# Fitting a nanobody to ribosomal protein uS8

How does a binder cover a surface where charged and nonpolar side chains sit side by side? Burying hydrocarbon is generally favorable, but it can also strip water from nearby charges, which then need new partners. The bacterial small ribosomal subunit protein uS8 poses this problem along a helix and its neighboring strands. All structures here are predicted, and every binding outcome is computed from them rather than measured.

Target sequence: MRMLDPIADMLTRIRNAQAAGHTRVSIPASKFKAKIAEILVREGFVEGAETETEGVKKNLVLSLKYNKVSPTKRLPAIQEITRVSTEGCRIYVKGHQVKKVKNGYGIAILSTSQGVMTGGEAYSKGLGGEYVCKVW

Starting nanobody: ELQLVESGGGLVQAGGSLTVSCAASGDIFDLYSVGWSRQAPGKERELVAEITLLGRINYADTVKGRFTISRDNAKNTLYLQMNSLKPEDTAMYYCAAGIGLFRLKYYSHWGQGTQVTVSG

A model of the two together, with the target as the first chain:
């Protein structure tokens, strides 16, 4: 579907589904997207993730998370999710150079030589890598 | 379709060792975290070990230092090497796949199980 930047496509699908108030979003599955989804579930930005097969196609289905902020109002758990490195402009950082996202309330997601991880994990390990996206 | 098939269970003397294996369908290791759970008679199922898709390995406290989880991506096989076995390790051992995070609710695919019996 998105030949130029499949990760940007994933993030756009998440944003659009949240804006529409949907409880689930379906995204074409890939190994890299599944790793991002695991981080999002672990860090509390989505409720869950599952892979569903539709014929020969595999889809990653995220269960979106909404937080109650008043008796009548709910907001998405993801306030912002932004593609940092793109296919046309790759962004690389050293581990000690990854700043806290939203004063520590958000996360950076990096692709390092030791795998996909949060910026905090990369900092602890002294690893740099490609700055994939940030979430708060 | 996802397939998980365990093998290698059996009877072993306390203090002994045993390795159980799980054959997985070809793309499970690309899209899922994988792990082992066990269910002893009269007990609830518990996770004992996992390898997450992100490469983290987690163990239950009751098996740390004695059990080792590993996988062979070329053979699509997950292993659990169990050393220093105790009678309380007696259980049906299940291979599992899911989002992981060392919680049963995140494991949605399960094998049929293989029995491990540790005699005192």
């Amino acid at each position: 579907m998105r030949m130029l930047d499949p990760i940007a496509d994933m993030l756009t699908r998440i944003r659009n589904a949240q804006a529409a108030g949907h409880t689930r979003v379906s995204i074409p599955a890939s190994k890299f997207k599944a790793k991002i989804a695991e981080i999002l579930v672990r860090e509390g930005f989505v409720e869950g993730a599952e892979t569903e097969t539709e014929g020969v196609k595999k889809n990653l289905v995220l269960s979106l998370k909404y937080n109650k902020v008043s008796p009548t109002k709910r907001l998405p758990a993801i306030q912002e999710i932004t593609r940092v490195s793109t296919e046309g402009c790759r962004i690389y950082v050293k581990g000690h150079q990854v700043k806290k996202v939203k004063n520590g309330y958000g996360i950076a997601i990096l692709s390092t030589s030791q795998g996909v991880m949060t910026g905090g994990e990369a900092y602890s390990k002294g690893l740099g890598g490609e700055y994939v996206c940030k979430v708060w | 379709e996802l397939q998980l098939v365990e093998s290698g269970g059996g009877l072993v003397q306390a203090g002994g060792s045993l390795t159980v294996s799980c054959a997985a369908s070809g793309d499970i290791f690309d899209l899922y975290s994988v792990g082992w759970s066990r269910q002893a008679p009269g007990k609830e199922r518990e996770l004992v070990a996992e390898i997450t898709l992100l490469g983290r390995i987690n163990y239950a406290d009751t098996v740390k230092g004695r059990f080792t989880i590993s996988r062979d991506n070329a053979k699509n096989t997950l292993y659990l090497q169990m050393n220093s076995l105790k009678p309380e390790d007696t259980a049906m051992y299940y291979c599992a796949a899911g989002i992981g995070l060392f919680r049963l609710k995140y494991y949605s695919h399960w094998g049929q199980g293989t029995q491990v019996t540790v005699s005192g």

Numbering is sequential along each chain and follows no antibody scheme.

In the starting model, the binder's CDR1 loop pairs Asp27 with target Lys58 and Asp30 with target Lys31, while its Ser33 hydrogen-bonds to target Glu38. CDR2 lays Leu53 and Leu54 against the helix, and its Arg56 forms a salt bridge with target Glu121 while lying near the like charge of target Arg42. CDR3 meets the helix through Ile99, Leu101 and Tyr106.

Each round makes one mutation in the parent sequence, meaning the best binder so far, and is judged against that parent.

## The CDR1 edge and the CDR3 contact with the helix

Round 1 tests L31T, and the predicted verdict is strongly destabilizing for binding. In the parent, binder Leu31 rests against Ser30 in a target loop. The threonine variant cannot be placed on the target with confidence, so its contacts are unknown. Threonine is shorter, more polar and branched nearer the backbone, any of which could spoil the fit.

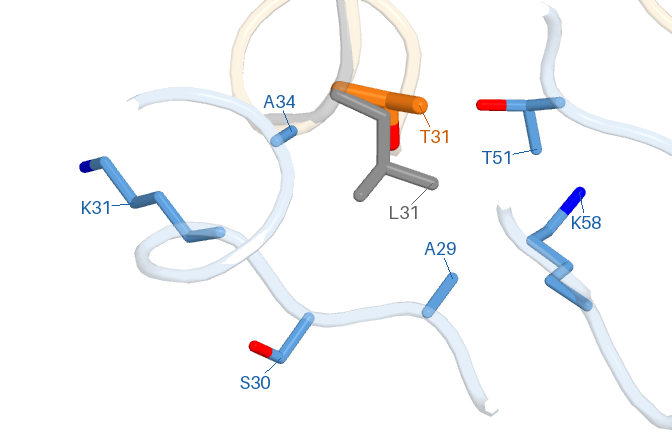
L31T laid onto the parent's pose near target Ser30, Lys31 and Thr51, with the old side chain in gray, the new one in orange and target residues in blue. In every panel, a dashed line is a polar contact in that particular model; the description keeps to bonds found in a majority of the models.

With L101V in place in round 2, the nanobody is predicted to bind far better. Binder Leu101 touches target Val41 and Arg42, whereas valine keeps only Arg42. The gains appear in CDR1: binder Leu31 reaches target Thr51, and binder Tyr32 both hydrogen-bonds to and leans on target Glu50. A smaller CDR3 side chain may let another loop settle more closely. L101V enters the parent sequence.

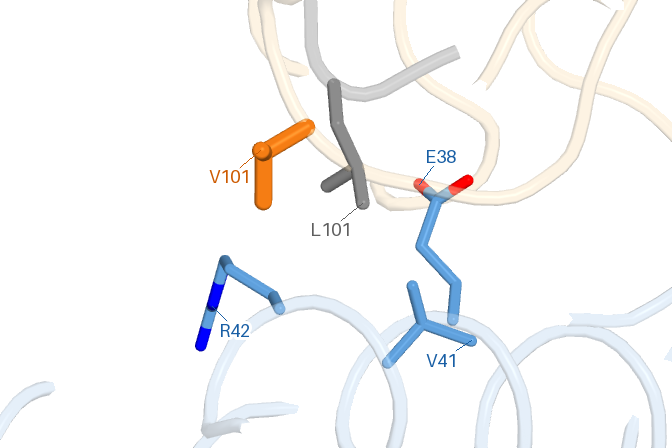
L101V beside target Glu38, Val41 and Arg42.

## CDR1 and CDR2 across the helix and strands

In round 3, the models indicate that L54D probably impairs binding severely. Binder Leu54 nestles among target Lys35, Glu38, Ile39 and Val116. Aspartate gives up that packing and brings a negative charge close to Glu38, where repulsion is likely. Binder Tyr32 also lets go of target Glu50, and binder Gly100 loses its backbone hydrogen bond to target Glu38.

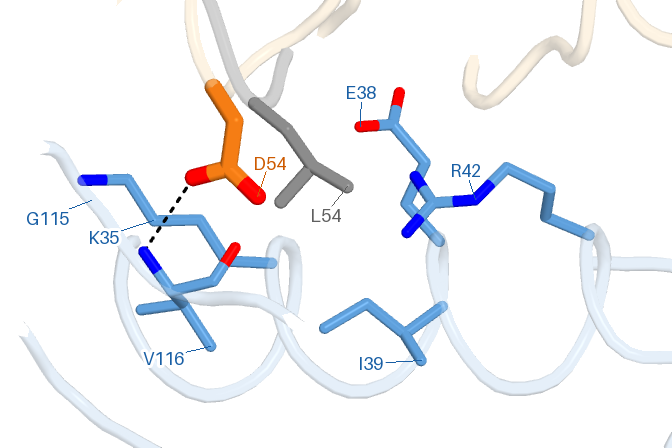
L54D among target Lys35, Glu38, Ile39 and Val116.

Round 4 brings S33R, computed to be strongly destabilizing for the complex. The hydrogen bond from binder Ser33 to target Glu38 becomes a salt bridge, and binder Asp30 gains contact with target Lys31. However, binder Tyr32 loses its hold on target Glu50 and its hydrogen bond to the target Thr51 backbone. Making room for arginine seems to cost more than the charge pair returns.

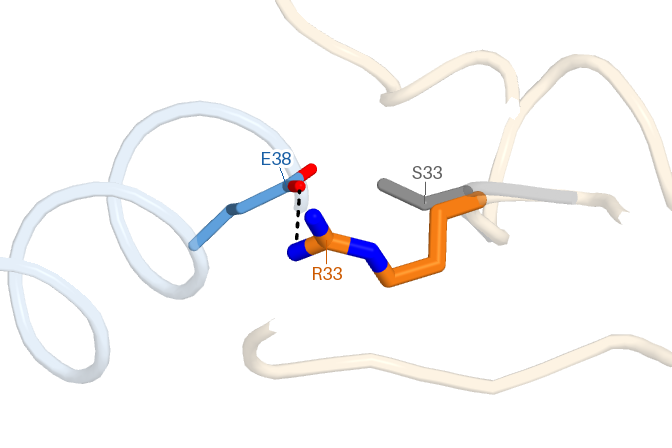
S33R next to target Glu38.

With L31I in round 5, the binder is expected to hold the target far less well. The parent's Leu31 touches target Ser30, Thr51 and Lys58; isoleucine touches target Lys31 and Lys58. Binder Thr52 and Val101 gain helix contacts, but binder Tyr32 loses its bonds to target Glu50 and the Thr51 backbone. Isoleucine and threonine both branch at the beta carbon, suggesting that shape matters here beyond hydrophobicity.

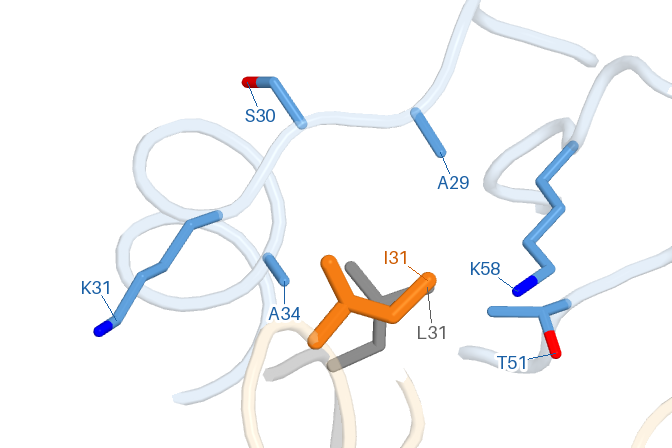
L31I with target Ser30, Lys31, Thr51 and Lys58.

L54S, in round 6, probably impairs binding, according to the prediction. Serine makes a backbone hydrogen bond to target Glu38 but replaces none of leucine's packing. Hydrogen bonds from binder Tyr32 to the target Thr51 backbone and from binder Gly100 to target Glu38 also disappear. The penalty is milder than for aspartate, perhaps because serine is uncharged.

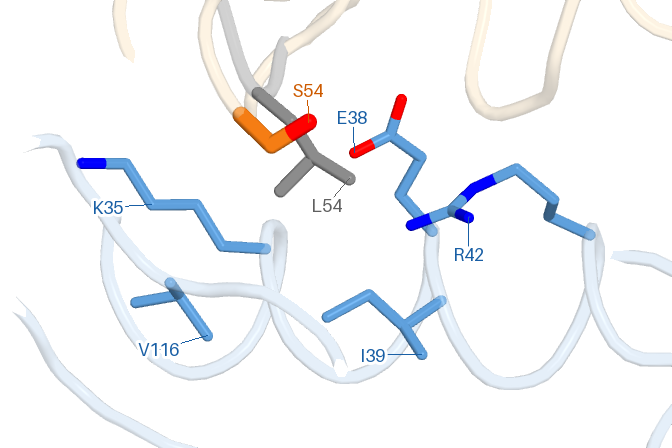
L54S facing target Lys35, Glu38, Ile39 and Val116.

## Around target Glu38

The mutation in round 7 is T52Y, and its modelled effect on binding is strongly destabilizing. Binder Thr52 only grazes target Glu38, as does the tyrosine. The difference lies at binder Tyr32, which loses its contacts with target Glu50 and its bond to the Thr51 backbone. The large ring may disturb how the binder's loops sit together.

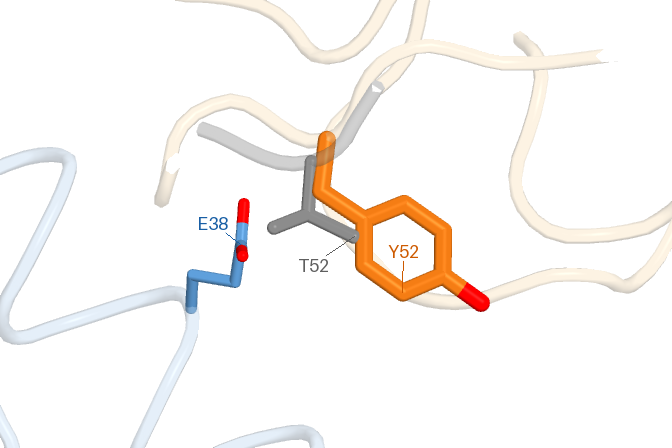
T52Y near target Glu38.

With G100E in place in round 8, predicted binding is far worse. Binder Gly100 hydrogen-bonds to target Glu38 through its backbone, and the variant yields no reliable arrangement of the complex. Glutamate adds bulk, restricts the backbone and puts an acid near an acid. This one substitution cannot separate those possible causes.

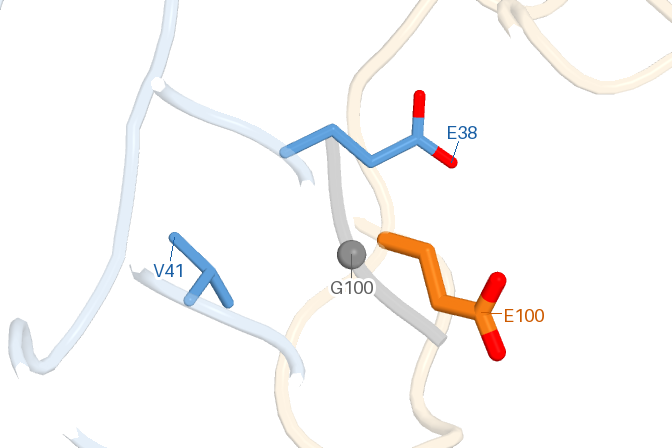
G100E alongside target Glu38 and Val41.

## CDR2 on the helix face

In round 9, L53Y is predicted to impair binding greatly. Binder Leu53 lies against target Ala34, Lys35 and Glu38, and also makes a backbone hydrogen bond to Glu38. With tyrosine, the binder's placement is uncertain. A rigid ring may be hard to accommodate where the backbone approaches the helix so closely.

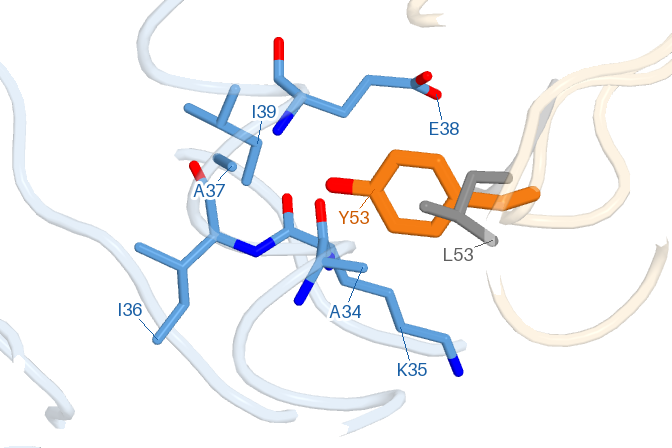
L53Y superimposed on the parent's pose, with target Ala34, Lys35 and Glu38.

Round 10 tests L53D, and the computed verdict is strongly destabilizing for binding. Again there is no trustworthy complex to inspect. Although target Lys35 might seem a partner for aspartate, target Glu38 is also adjacent, and a carboxylate is probably a poor replacement for leucine's hydrocarbon against target Ala34.

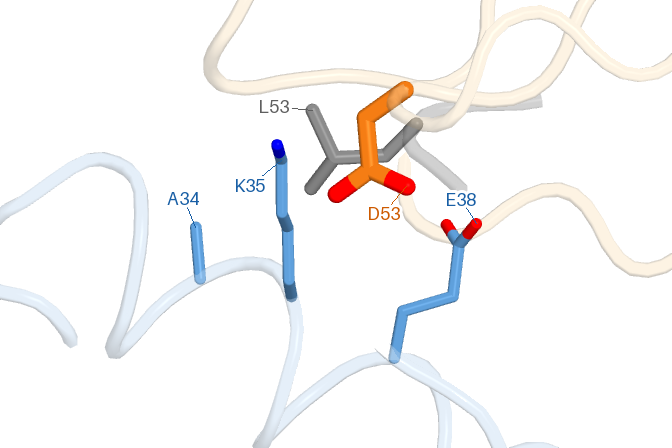
L53D laid onto the parent's pose by target Ala34, Lys35 and Glu38.

Carrying L53F in round 11, the nanobody is expected to bind far worse. Its position on the target is unresolved, as with tyrosine, so the tyrosine hydroxyl is unlikely to be the whole problem. Together, the substitutions suggest that binder position 53 needs a nonpolar side chain of about leucine's size and flexibility.

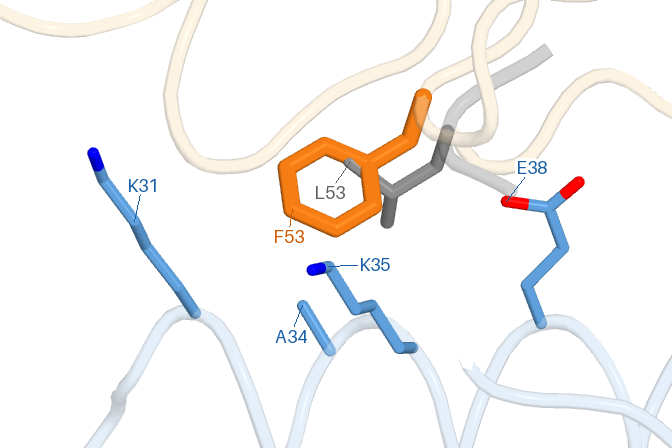
L53F with target Lys31, Ala34, Lys35 and Glu38.

L54N, in round 12, probably weakens binding as modelled. Asparagine keeps contact with target Lys35 and Val116, and hydrogen-bonds to their backbones and to target Glu38. Leucine's packing against target Glu38 and Ile39 is gone, however. Elsewhere, binder Leu53 stops packing against Glu38, while binder Ile99 gains target Val41. The new hydrogen bonds may do little more than repay the cost of removing water from the amide.

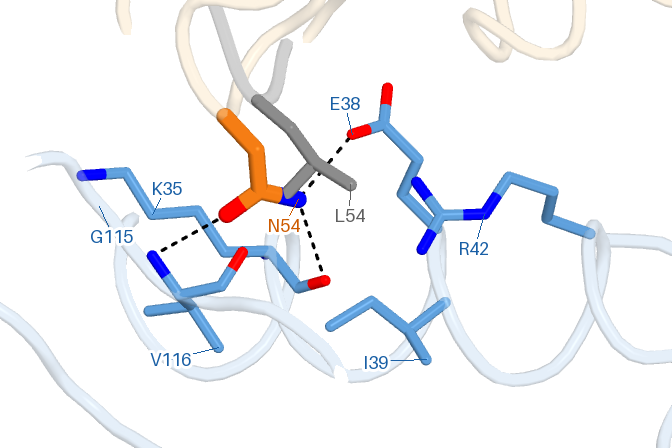
L54N amid target Lys35, Glu38, Ile39 and Val116.

## The flanks of the helix

Round 13 brings S108R, with a predicted verdict of stabilizing for binding. In CDR3, Ser108 hydrogen-bonds to Glu50 on a target strand, and arginine turns this into a salt bridge. Binder Ile99 also gains target Val41. These gains appear to outweigh a lost hydrogen bond from binder Tyr32 to target Thr51, and lost packing of binder Leu53 and Leu54 against target Glu38 and Val116, respectively. S108R joins L101V in the parent sequence.

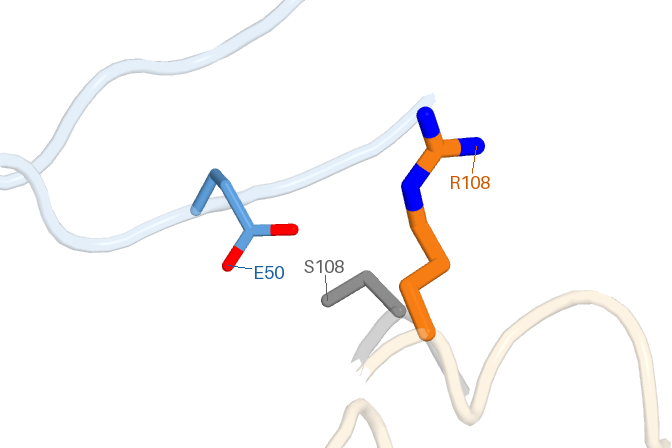
S108R opposite target Glu50.

With L54K in round 14, the binder is computed to bind far worse. Leu54 in the new parent contacts target Lys35, Glu38 and Ile39, while the lysine variant has no dependable docked position. Lysine could in principle pair with target Glu38, but target Lys35 and Arg42 are also close. Charge of either sign seems ill suited to this patch.

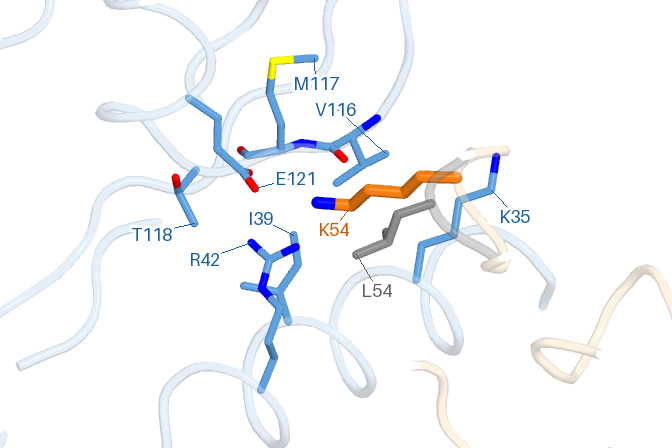
L54K overlaid on the parent's pose near target Lys35, Ile39, Arg42 and Glu121.

In round 15, the prediction is that Y106F probably impairs binding. Both rings rest on target Val41, so the direct contact does not explain the result. Farther away, binder Thr52 and Leu54 gain hydrogen bonds to target Glu38 as binder Gly100 loses its own. Binder Leu31 slips off target Thr51, and binder Ile99 off target Val41. The hydroxyl may help position CDR3.

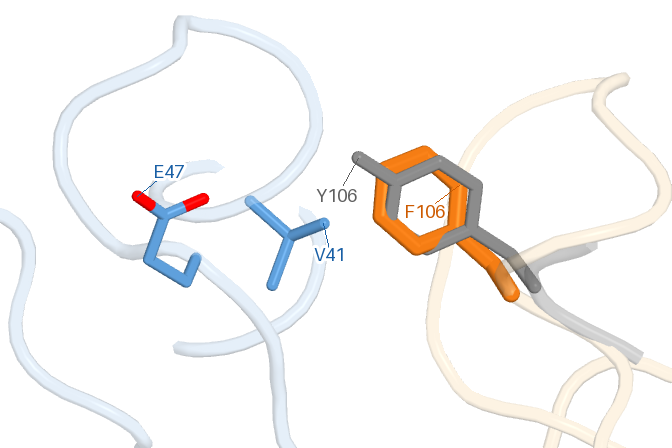
Y106F beside target Val41 and Glu47.

## The polar residues facing target Glu38

Round 16 tests T52I, which is modelled as strongly destabilizing for binding. Like threonine, isoleucine hardly reaches target Glu38. Despite some new contacts from CDR1 and binder Ile99, binder Leu53 loses its backbone bond to Glu38, and binder Ile99 and Val101 leave target Val41 and Arg42, respectively. Both replacements for Thr52 are larger and remove its small hydroxyl-bearing side chain, which suggests that it supports the surrounding loops.

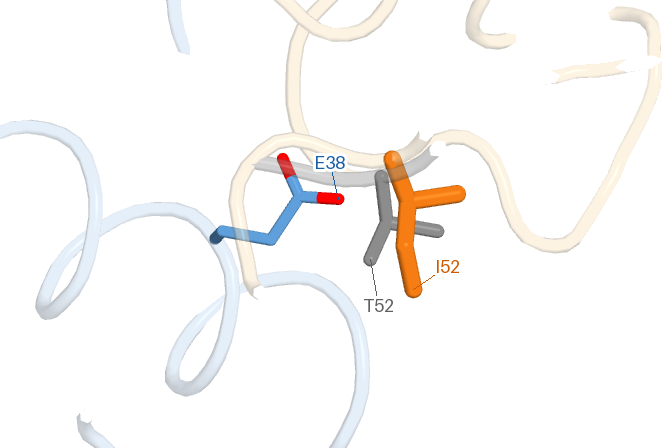
T52I close to target Glu38.

With S33H in place in round 17, the nanobody is predicted to bind far worse. Histidine keeps serine's hydrogen bond to target Glu38 and adds packing there, and binder Thr52 engages Glu38 too. Yet binder Leu31 shifts from target Thr51 to Ser30, and binder Tyr32 loses its bonds to target Glu50 and the Thr51 backbone. As with arginine, extra bulk seems to loosen CDR1 from the strand.

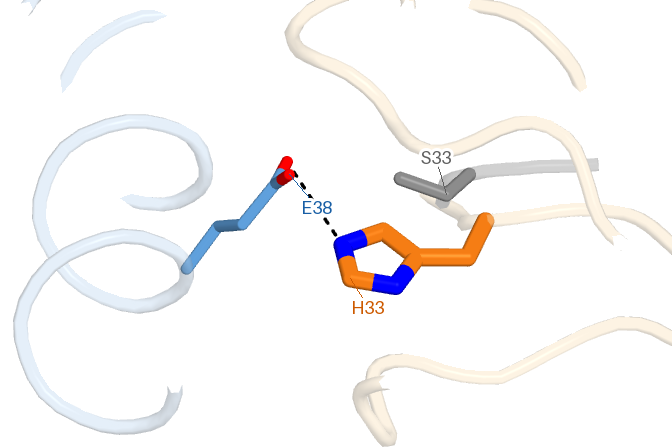
S33H facing target Glu38.

## The whole interface

The best design in the series is L101V+S108R. It is predicted to bind far better than the starting nanobody, and its interface is modelled with confidence.

Final sequence: ELQLVESGGGLVQAGGSLTVSCAASGDIFDLYSVGWSRQAPGKERELVAEITLLGRINYADTVKGRFTISRDNAKNTLYLQMNSLKPEDTAMYYCAAGIGVFRLKYYRHWGQGTQVTVSG

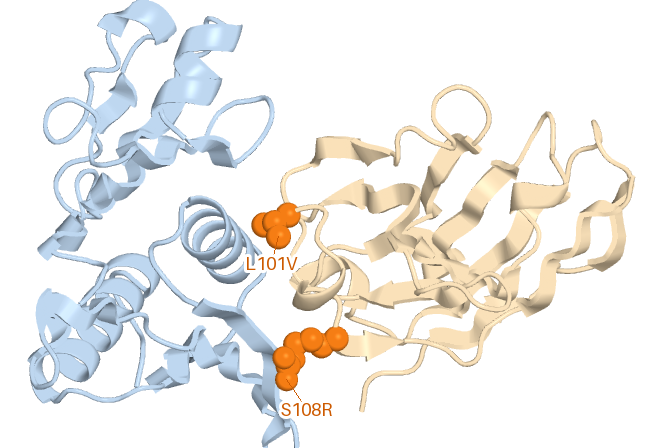
The final complex, with the target in pale blue, the binder in pale orange and the side chains changed by L101V+S108R as orange spheres.

On the target helix, the predictions favor aliphatic side chains of the appropriate size. Binder Leu53 and Leu54 cover target Ala34, Lys35, Glu38 and Ile39, and valine is preferred to leucine at binder position 101, against target Arg42. Binder Ile99 and Tyr106 cover target Val41, with tyrosine favored over phenylalanine. Target Glu38 takes hydrogen bonds from the small binder Ser33 and from the backbone at binder Leu53 and Gly100, with a compact Thr52 nearby.

Along the target strand, the favored design places binder Leu31 against Thr51, uses binder Tyr32 to bond with Glu50 and the Thr51 backbone, and meets Glu50 with a positive Arg108 and a hydrogen bond from His109. Binder Asp27 and Asp30 pair with target Lys58 and Lys31, although no round tests their importance.

The predictions disfavor beta-branching at binder position 31, added bulk at 33 or 52, aromatic or acidic residues at 53, polar or charged residues at 54, and glutamate at 100. They favor side chains that suit their own patch of uS8 while leaving the binder seated on both helix and strand.